# Substitutions in a nanobody against a TusA-related sulfurtransferase

The target was a TusA-related sulfurtransferase from Gammaproteobacteria.

Target sequence: MQRVHKLRDIIRASIDQREAFQNNPVSDLNSPTANLEIDARGLACPMPLLKAKQGLSRLDAGQRLRLLATDPGSERDFKTFVKLSEHTLIAFNKQDDVFEYLLEKGEYTSQ

Starting nanobody, numbered sequentially along the chain: DVQLQASGGGSVQAGGSLRLSCVASQNISNLYAIGWYRQVPGSQRERVALIDAAGIVYAGSVEGRFTISRDNAKNSIYLQMNNLKPEDSAVYYCRATSGGSYWGQGTQVTVSS

Predicted structure:
Amino acid sequence: MQRVHKLRDIIRASIDQREAFQNNPVSDLNSPTANLEIDARGLACPMPLLKAKQGLSRLDAGQRLRLLATDPGSERDFKTFVKLSEHTLIAFNKQDDVFEYLLEKGEYTSQ
Amino acid sequence: DVQLQASGGGSVQAGGSLRLSCVASQNISNLYAIGWYRQVPGSQRERVALIDAAGIVYAGSVEGRFTISRDNAKNSIYLQMNNLKPEDSAVYYCRATSGGSYWGQGTQVTVSS
Repeated sequence: MQRVHKLRDIIRASIDQREAFQNNPVSDLNSPTANLEIDARGLACPMPLLKAKQGLSRLDAGQRLRLLATDPGSERDFKTFVKLSEHTLIAFNKQDDVFEYLLEKGEYTSQ
Repeated sequence: DVQLQASGGGSVQAGGSLRLSCVASQNISNLYAIGWYRQVPGSQRERVALIDAAGIVYAGSVEGRFTISRDNAKNSIYLQMNNLKPEDSAVYYCRATSGGSYWGQGTQVTVSS
């Protein structure tokens, strides 16, 4: 928890300084929390996405997963995955070659 | 907490257009995701359009006919629905996410042949 908190603090500061590609979604009043945090830095694609899928399978609908990655190919993987699923990409940030993905598990599933 | 007020539903003939609006009680520039969903009785709610950190996505059945947009100055989210079909008939709900997910009360869209 504490190691994740230190990294979380760095990411929060980075979000405050970066250009928003949508709404730069950082706010002290609405700061997102995650039910599961995964550090996938140093892993090559597709491993960050595979870890995210494994993590999401352990969550209930509406719960959130935060994942960190360094492979720039992860951006395409995560954006494609979200578009083909019911999940929501709550936050996407890039700072010093570290990518943060905050996903919310979709509330609806189809067999 | 974010309160959302949806409006703009109604009855139209097939081929017609409607524009749905959703006004948020708080500044929408801080929201993480904004979308429109629809539900017919007896079915689960279906994602129609979403703006999130990945960009904009549409359900395949509405792509090319519906356009989601936002106006941060008016704290409003819109769904422009063109070339409406009877199968588009549903209650439409706007959704916003921040610390949690919040839903509007819904607005009925009815498309007759």

Every structure and effect on binding here was a model's prediction, presumably a reasonable guess, and none was measured.

## CDR2 and the strand around target Leu89

We began with D52K/A53E, in CDR2 of the starting design. Binder Asp52 had packed on target Thr88 and Leu89 and hydrogen-bonded to the Leu89 backbone. Binder Ala53 had made a backbone-to-backbone hydrogen bond with Leu89, while resting on it and on target Ala91. The mutant scored below its parent, which remained the template, meaning the best design so far. No reliable binding mode emerged, perhaps because long, charged side chains fitted poorly so close to the target's strand.

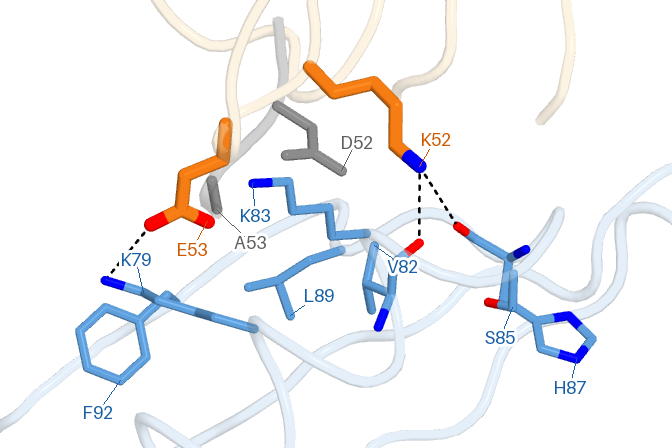
D52K/A53E near target Lys79, Val82 and Leu89, with old side chains gray, new ones orange and target residues blue. Throughout, dashed lines are the polar contacts of just the one model drawn; the text follows the consensus of the predictions, so the two can differ.

In V57S/G99S, we exchanged binder Val57, which lay against Lys83 on a target helix, and Gly99 in CDR3, whose backbone hydrogen-bonded to target Arg64. Predicted affinity rose, and this mutant became the template. The nanobody shifted: Ser57 still met Lys83, Ser99 only brushed Arg64, and binder Arg95 lost its hydrogen bond to target Thr88. A small polar residue may have suited the lysine's surroundings better than valine, but the contacts did not explain the gain.

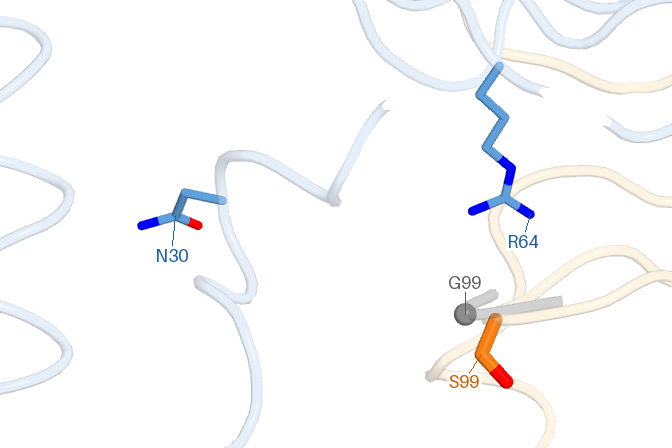
G99S beside target Asn30 and Arg64.

D52H/A53G again replaced the two binder residues that bonded to the backbone of target Leu89. It was predicted to be very harmful, and the model could not place the nanobody with confidence. Histidine may have crowded the strand, while glycine removed a packing methyl group and probably loosened the loop.

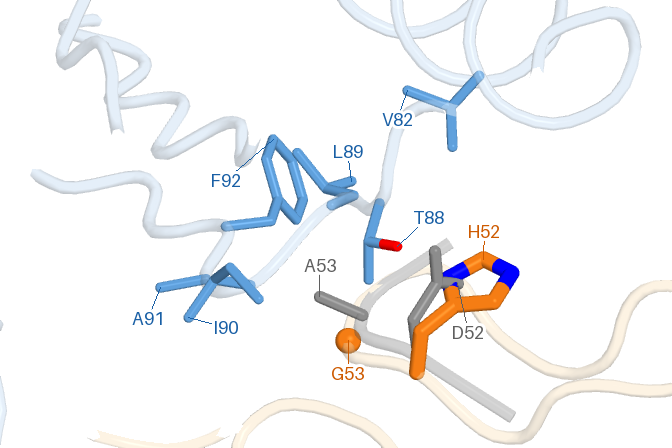
D52H/A53G laid onto the template's pose, near target Thr88, Leu89 and Ala91.

## CDR1, CDR2 and CDR3 around target Ile90

Y32L/S98I changed binder Tyr32 in CDR1, which packed on target Pro32 and Ile90, and Ser98 in CDR3, whose backbone bonded to target Arg64. This mutant was expected to be a weaker binder than the template. Leu32 kept both of the tyrosine's partners, but Ile98 merely grazed target Pro32 and Arg64, without the hydrogen bond. A branched, hydrophobic residue may have disturbed the CDR3 backbone, though the leucine could have shared the blame.

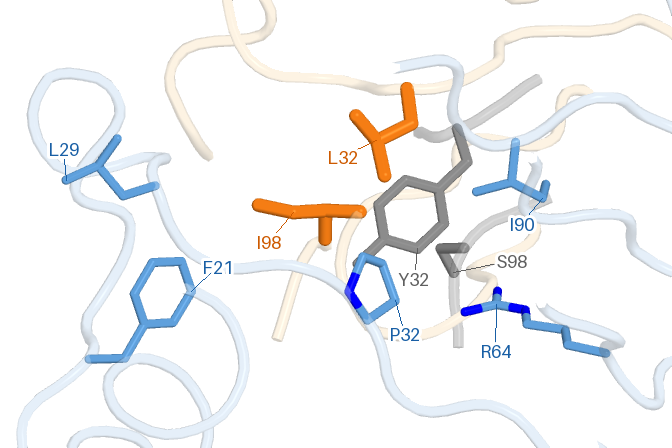
Y32L/S98I with target Pro32, Arg64 and Ile90.

Next came A53M/A54W. Binder Ala53 had lain along target Leu89 and Ala91, and Ala54 against Lys79 and Leu89. Predicted affinity fell. Trp54 actually reached a broad patch of the target, including Phe78, Val82, Phe92 and Tyr101, and hydrogen-bonded to Glu75, while Met53 packed on Ala91 and Phe92. But the nanobody moved, and although its Arg95 regained the bond to Thr88, Leu50 and Asp52 came off that threonine. The hydrogen bonds from positions 52 and 53 to the Leu89 backbone also disappeared. The added bulk seemed to have pried CDR2 off the strand, at a cost that the new contacts did not repay.

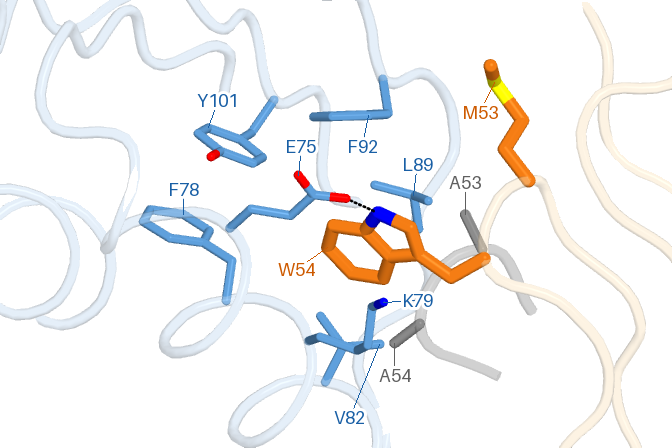
A53M/A54W among target Glu75, Phe78, Lys79, Leu89 and Phe92.

D52S/S98H altered binder Asp52, on target Thr88 and Leu89, together with Ser98, bonded to target Arg64. The pair was predicted to be neutral, and the template stayed. His98 preserved the backbone bond, but Ser52 hardly reached the strand. In the shifted complex, binder Leu50 left Thr88 and binder Thr97 left Ile90. Those losses did not account for an unchanged outcome; possibly a small polar residue was tolerable at 52, or the histidine compensated.

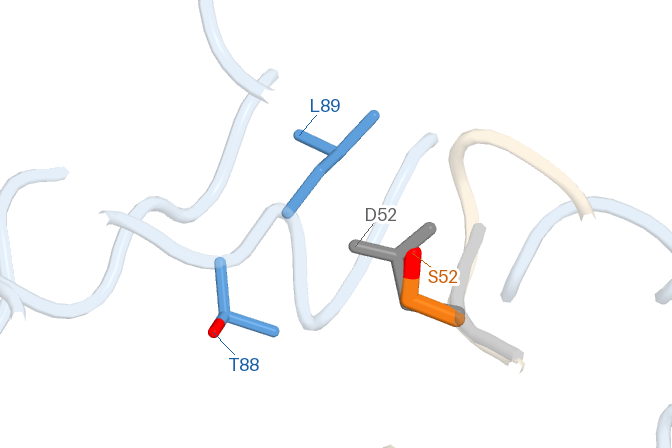
D52S beside target Thr88 and Leu89, with the template laid onto the new pose.

Y32N/A54N put asparagines in place of binder Tyr32, on target Pro32 and Ile90, and Ala54, on target Lys79 and Leu89. It scored below the template. Asn32 held on to Ile90 alone, whereas Asn54 kept its neighbors and added a hydrogen bond to the Lys79 backbone. Both amides sat against hydrophobic side chains, so the cost of stripping away their water may have outweighed that bond.

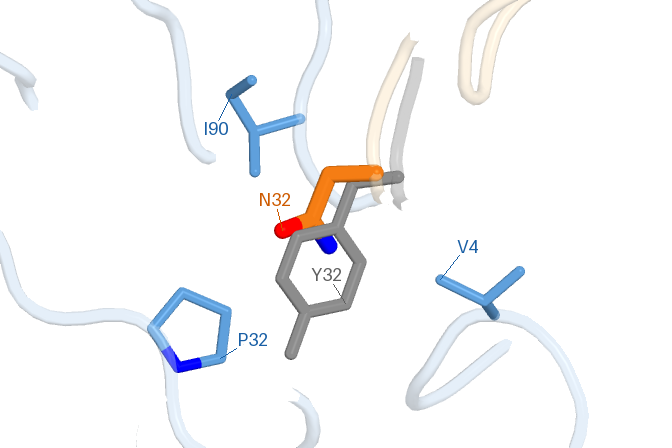
Y32N near target Pro32 and Ile90, with the template laid onto the new pose.

## CDR3 at target Arg64, and CDR2 at the strand

With S98D/S99N, we changed the binder serine that bonded to target Arg64 through its backbone and the neighboring one that only skimmed it. The substitutions were predicted to be harmless but brought no gain, so they were not kept. Asp98 retained the backbone bond without forming a salt bridge to the arginine, and Asn99 settled on target Pro32. A contact made through the main chain could plausibly accommodate quite different side chains.

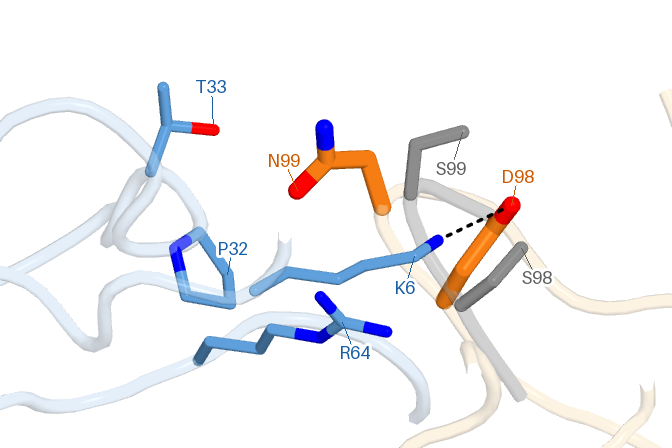
S98D/S99N near target Pro32, Thr33 and Arg64, with the template laid onto the new pose.

D52W/S99E replaced binder Asp52, at the backbone of target Leu89, and Ser99, at the fringe of target Arg64. Predicted affinity fell sharply, and no dependable complex was found. Since Ser99 had contributed so little contact, the likelier cause was a tryptophan too large for the aspartate's place.

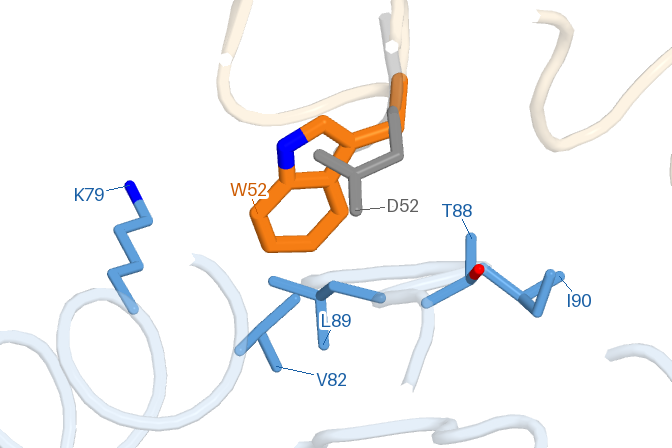
D52W laid onto the template's pose, by target Val82, Thr88 and Leu89.

D52G/S99G removed both side chains, the one packed on target Thr88 and Leu89 and the one just within reach of Arg64. The mutant scored far below the template, with its placement uncertain. The starting design had docked with Gly99, which pointed toward Gly52. Having no side chain there probably cost packing, a hydrogen bond and some loop rigidity.

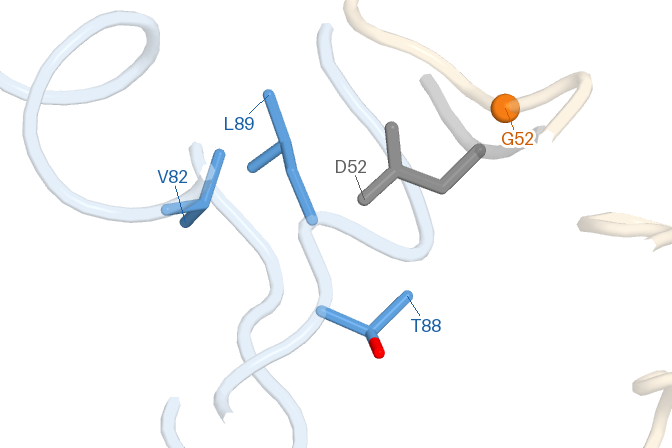
D52G next to target Val82, Thr88 and Leu89.

A53F/A54D took away the binder alanines that flanked target Leu89, one also touching Ala91 and the other Lys79. It was predicted to be strongly deleterious and gave no convincing docking. Phenylalanine may have blocked the close approach of the two backbones, and aspartate would have brought a charge against a leucine. Any attraction to Lys79 was apparently insufficient.

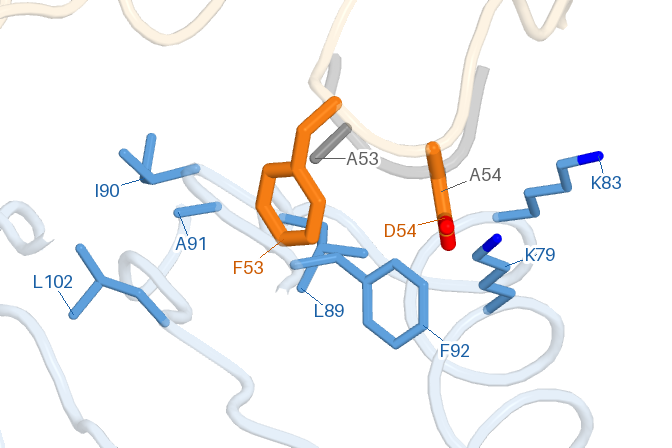
A53F/A54D laid onto the template's pose, near target Lys79, Leu89 and Ala91.

In D52V/S99Y, we again exchanged binder Asp52, on the target's Thr88 and Leu89, and Ser99, loosely beside its Arg64. A much weaker binder was expected, and the model settled on no trustworthy arrangement. Valine was near aspartate in size but had no polar group to offer the strand, suggesting that size alone was not enough. The bulky tyrosine could also have contributed.

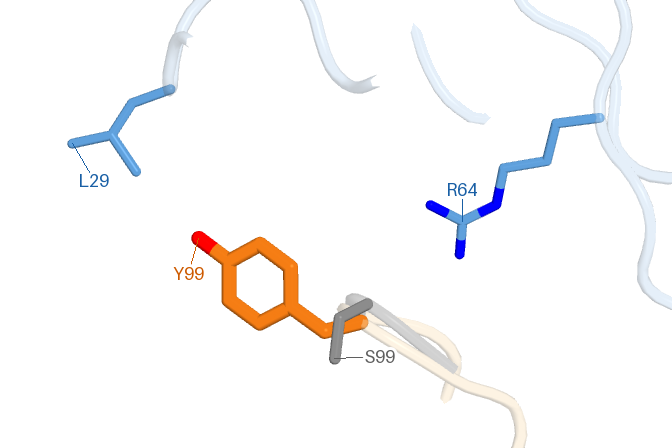
S99Y laid onto the template's pose, near target Leu29 and Arg64.

## Around target Lys83, Ile90 and Glu104

S57E/R95H changed binder Ser57, against target Lys83, and Arg95 in CDR3, which formed a salt bridge with target Glu104. The combination was predicted to be harmful. Without a reliable structure, we could not tell whether the glutamate found the lysine. Histidine, shorter than arginine and mostly uncharged, was unlikely to have maintained the salt bridge.

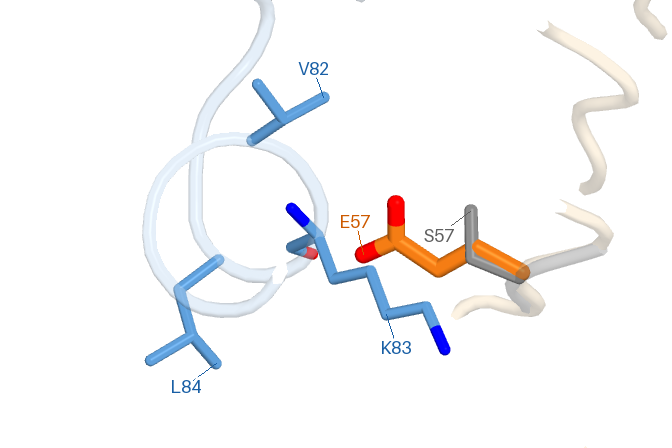
S57E laid onto the template's pose, beside target Val82, Lys83 and Leu84.

Y32P/I56Q replaced binder Tyr32, on target Pro32 and Ile90, and Ile56 in CDR2, which scarcely met target Lys83. It scored above the template and took its place. The binder's new proline packed only on Ile90, and Gln56 stayed as peripheral as the isoleucine had been. The contacts offered no clear reason for the gain. Proline may have stiffened CDR1 while keeping a nonpolar surface on Ile90, which neither leucine nor asparagine could have done in the same way.

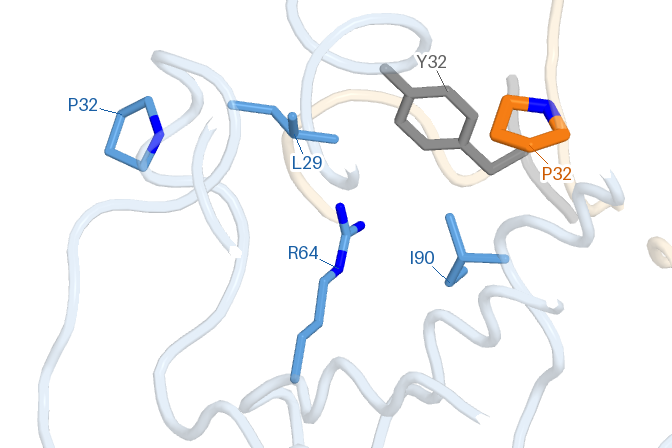
Y32P with target Leu29, Pro32 and Ile90.

T97H/S98R changed two CDR3 neighbors: Thr97, which rested on target Ile90, and Ser98, with its backbone bond to target Arg64. The pair was predicted to be beneficial and was carried forward as the template. His97 packed on both Thr88 and Ile90 and hydrogen-bonded to target Glu104, while Arg98 kept the backbone bond. Binder Arg95 also gained a salt bridge to target Glu107. Histidine seemed well matched here, with a flat ring for the strand's surface and a nitrogen for the nearby carboxylate.

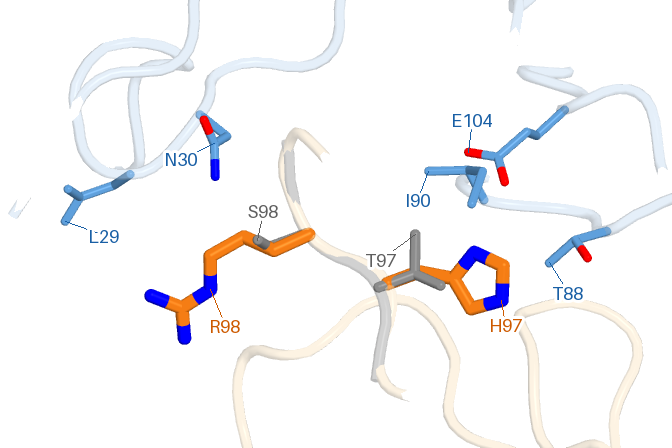
T97H/S98R near target Thr88, Ile90 and Glu104, with the previous template laid onto the new pose.

Q56I/R98S restored two original residues, replacing binder Gln56, at the edge of target Lys83, and Arg98, bonded to target Arg64. Predicted affinity was essentially unchanged, so the template kept Gln56 and Arg98. Both positions made the same contacts as before, although the nanobody shifted and its Arg95 packed on target Glu107. This suggested that binder Pro32 and His97, more than their partner substitutions, had supplied the preceding gains.

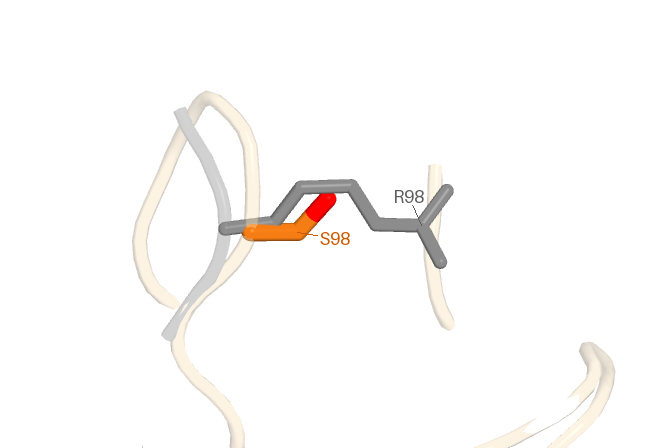
R98S with the template laid onto the new pose, and no target residue close enough to be drawn.

N30D/R95Y changed binder Asn30 in CDR1, which had no steady partner, and Arg95, now paired with target Glu104 and Glu107. Predicted affinity dropped steeply. Neither new residue held a lasting contact. As the nanobody moved, its framework Arg47 lost a hydrogen bond to the target's Ser85 backbone, and its His97 came off Thr88. As with histidine at 95, the likely problem was the loss of a long, positive side chain facing an acidic patch.

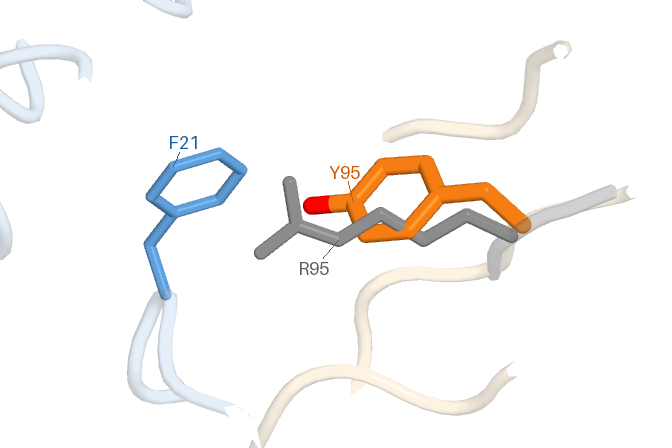
R95Y near target Phe21, with the template laid onto the new pose.

## The helix at target Lys83 and the strand at Thr88

N30V/S57D replaced binder Asn30, clear of the target, and Ser57, on target Lys83. The mutant was expected to bind more weakly than the template. Val30 found no stable partner, and Asp57 packed on Lys83 without a salt bridge, while binder Ala54 lost its own contact with that lysine. The aspartate may have disturbed the local packing, though an effect of valine on CDR1 could not be excluded.

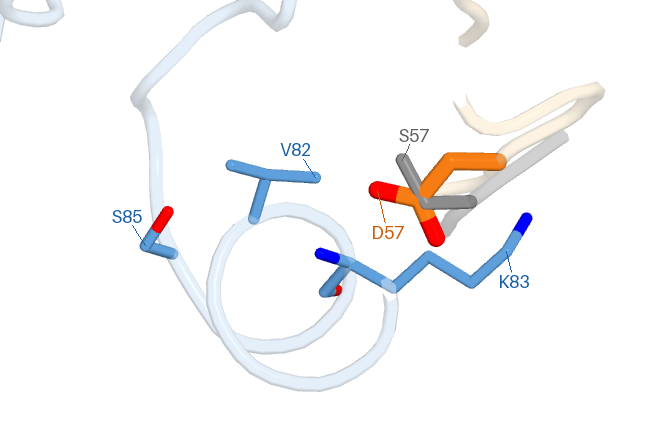
S57D beside target Val82, Lys83 and Ser85.

L50F/D52P exchanged two binder residues that packed on target Thr88, with Asp52 also bonding to the Leu89 backbone. It was predicted to be highly deleterious, leaving no well-defined complex. Proline could not replace the aspartate's polar group and may have bent CDR2, while phenylalanine may have crowded the threonine.

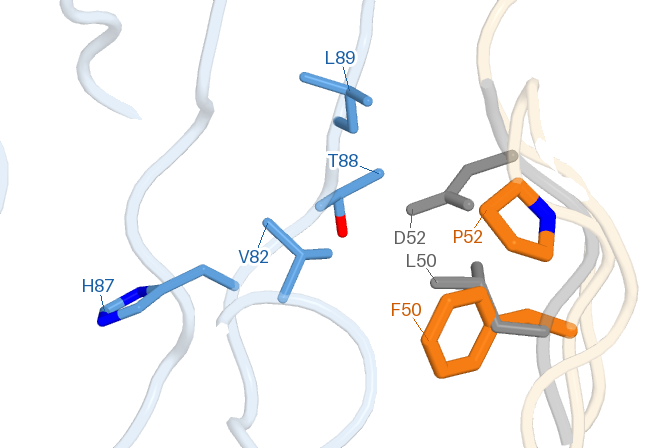
L50F/D52P laid onto the template's pose, near target His87, Thr88 and Leu89.

## The whole interface

The best design was Y32P/I56Q/V57S/T97H/S98R/G99S. It scored far above the start and had a confidently predicted interface.

Its sequence: DVQLQASGGGSVQAGGSLRLSCVASQNISNLPAIGWYRQVPGSQRERVALIDAAGQSYAGSVEGRFTISRDNAKNSIYLQMNNLKPEDSAVYYCRAHRSGSYWGQGTQVTVSS

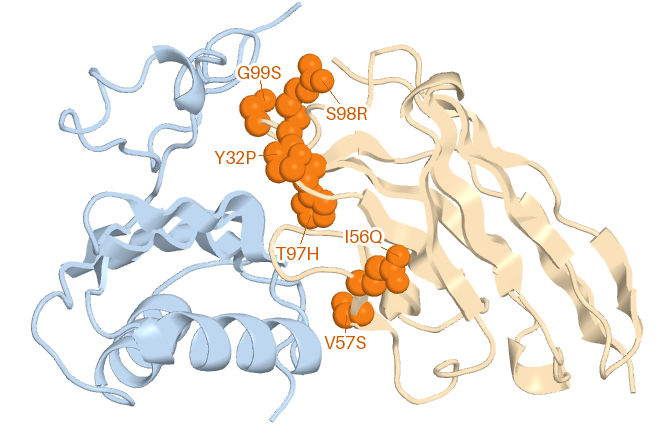
The final complex, with the target pale blue, the binder pale orange and the side chains that differ from the start as orange spheres.

The predictions favored a binder that lay closely along the target strand from Thr88 to Ala91. In CDR2, that meant Leu50 on Thr88, Asp52 and Ala53 bonded to the Leu89 backbone, and a small Ala54 against Leu89 and the helix lysines. Serine was the only replacement at 52 that appeared tolerable. Framework Arg47, never varied, bonded to the target's backbone from Ser85 to His87 and to Thr88.

Around that core, the predictions favored a long, positive Arg95 facing target Glu104 and Glu107, and a His97 able to both pack and hydrogen-bond. They also preferred a compact proline at binder position 32, on target Ile90, and a small, neutral serine at 57, beside target Lys83. Position 56 seemed permissive, as did 98 among polar residues that preserved its backbone bond to target Arg64.

Substitutions came in pairs, so individual blame remained an inference. Still, the predictions argued against bulk at binder positions 52 to 54, glycine at 52 or 53, acidic residues at 57 and removal of Arg95. Above all, they disfavored gaining contacts at the expense of the hydrogen bonds to the target's strand.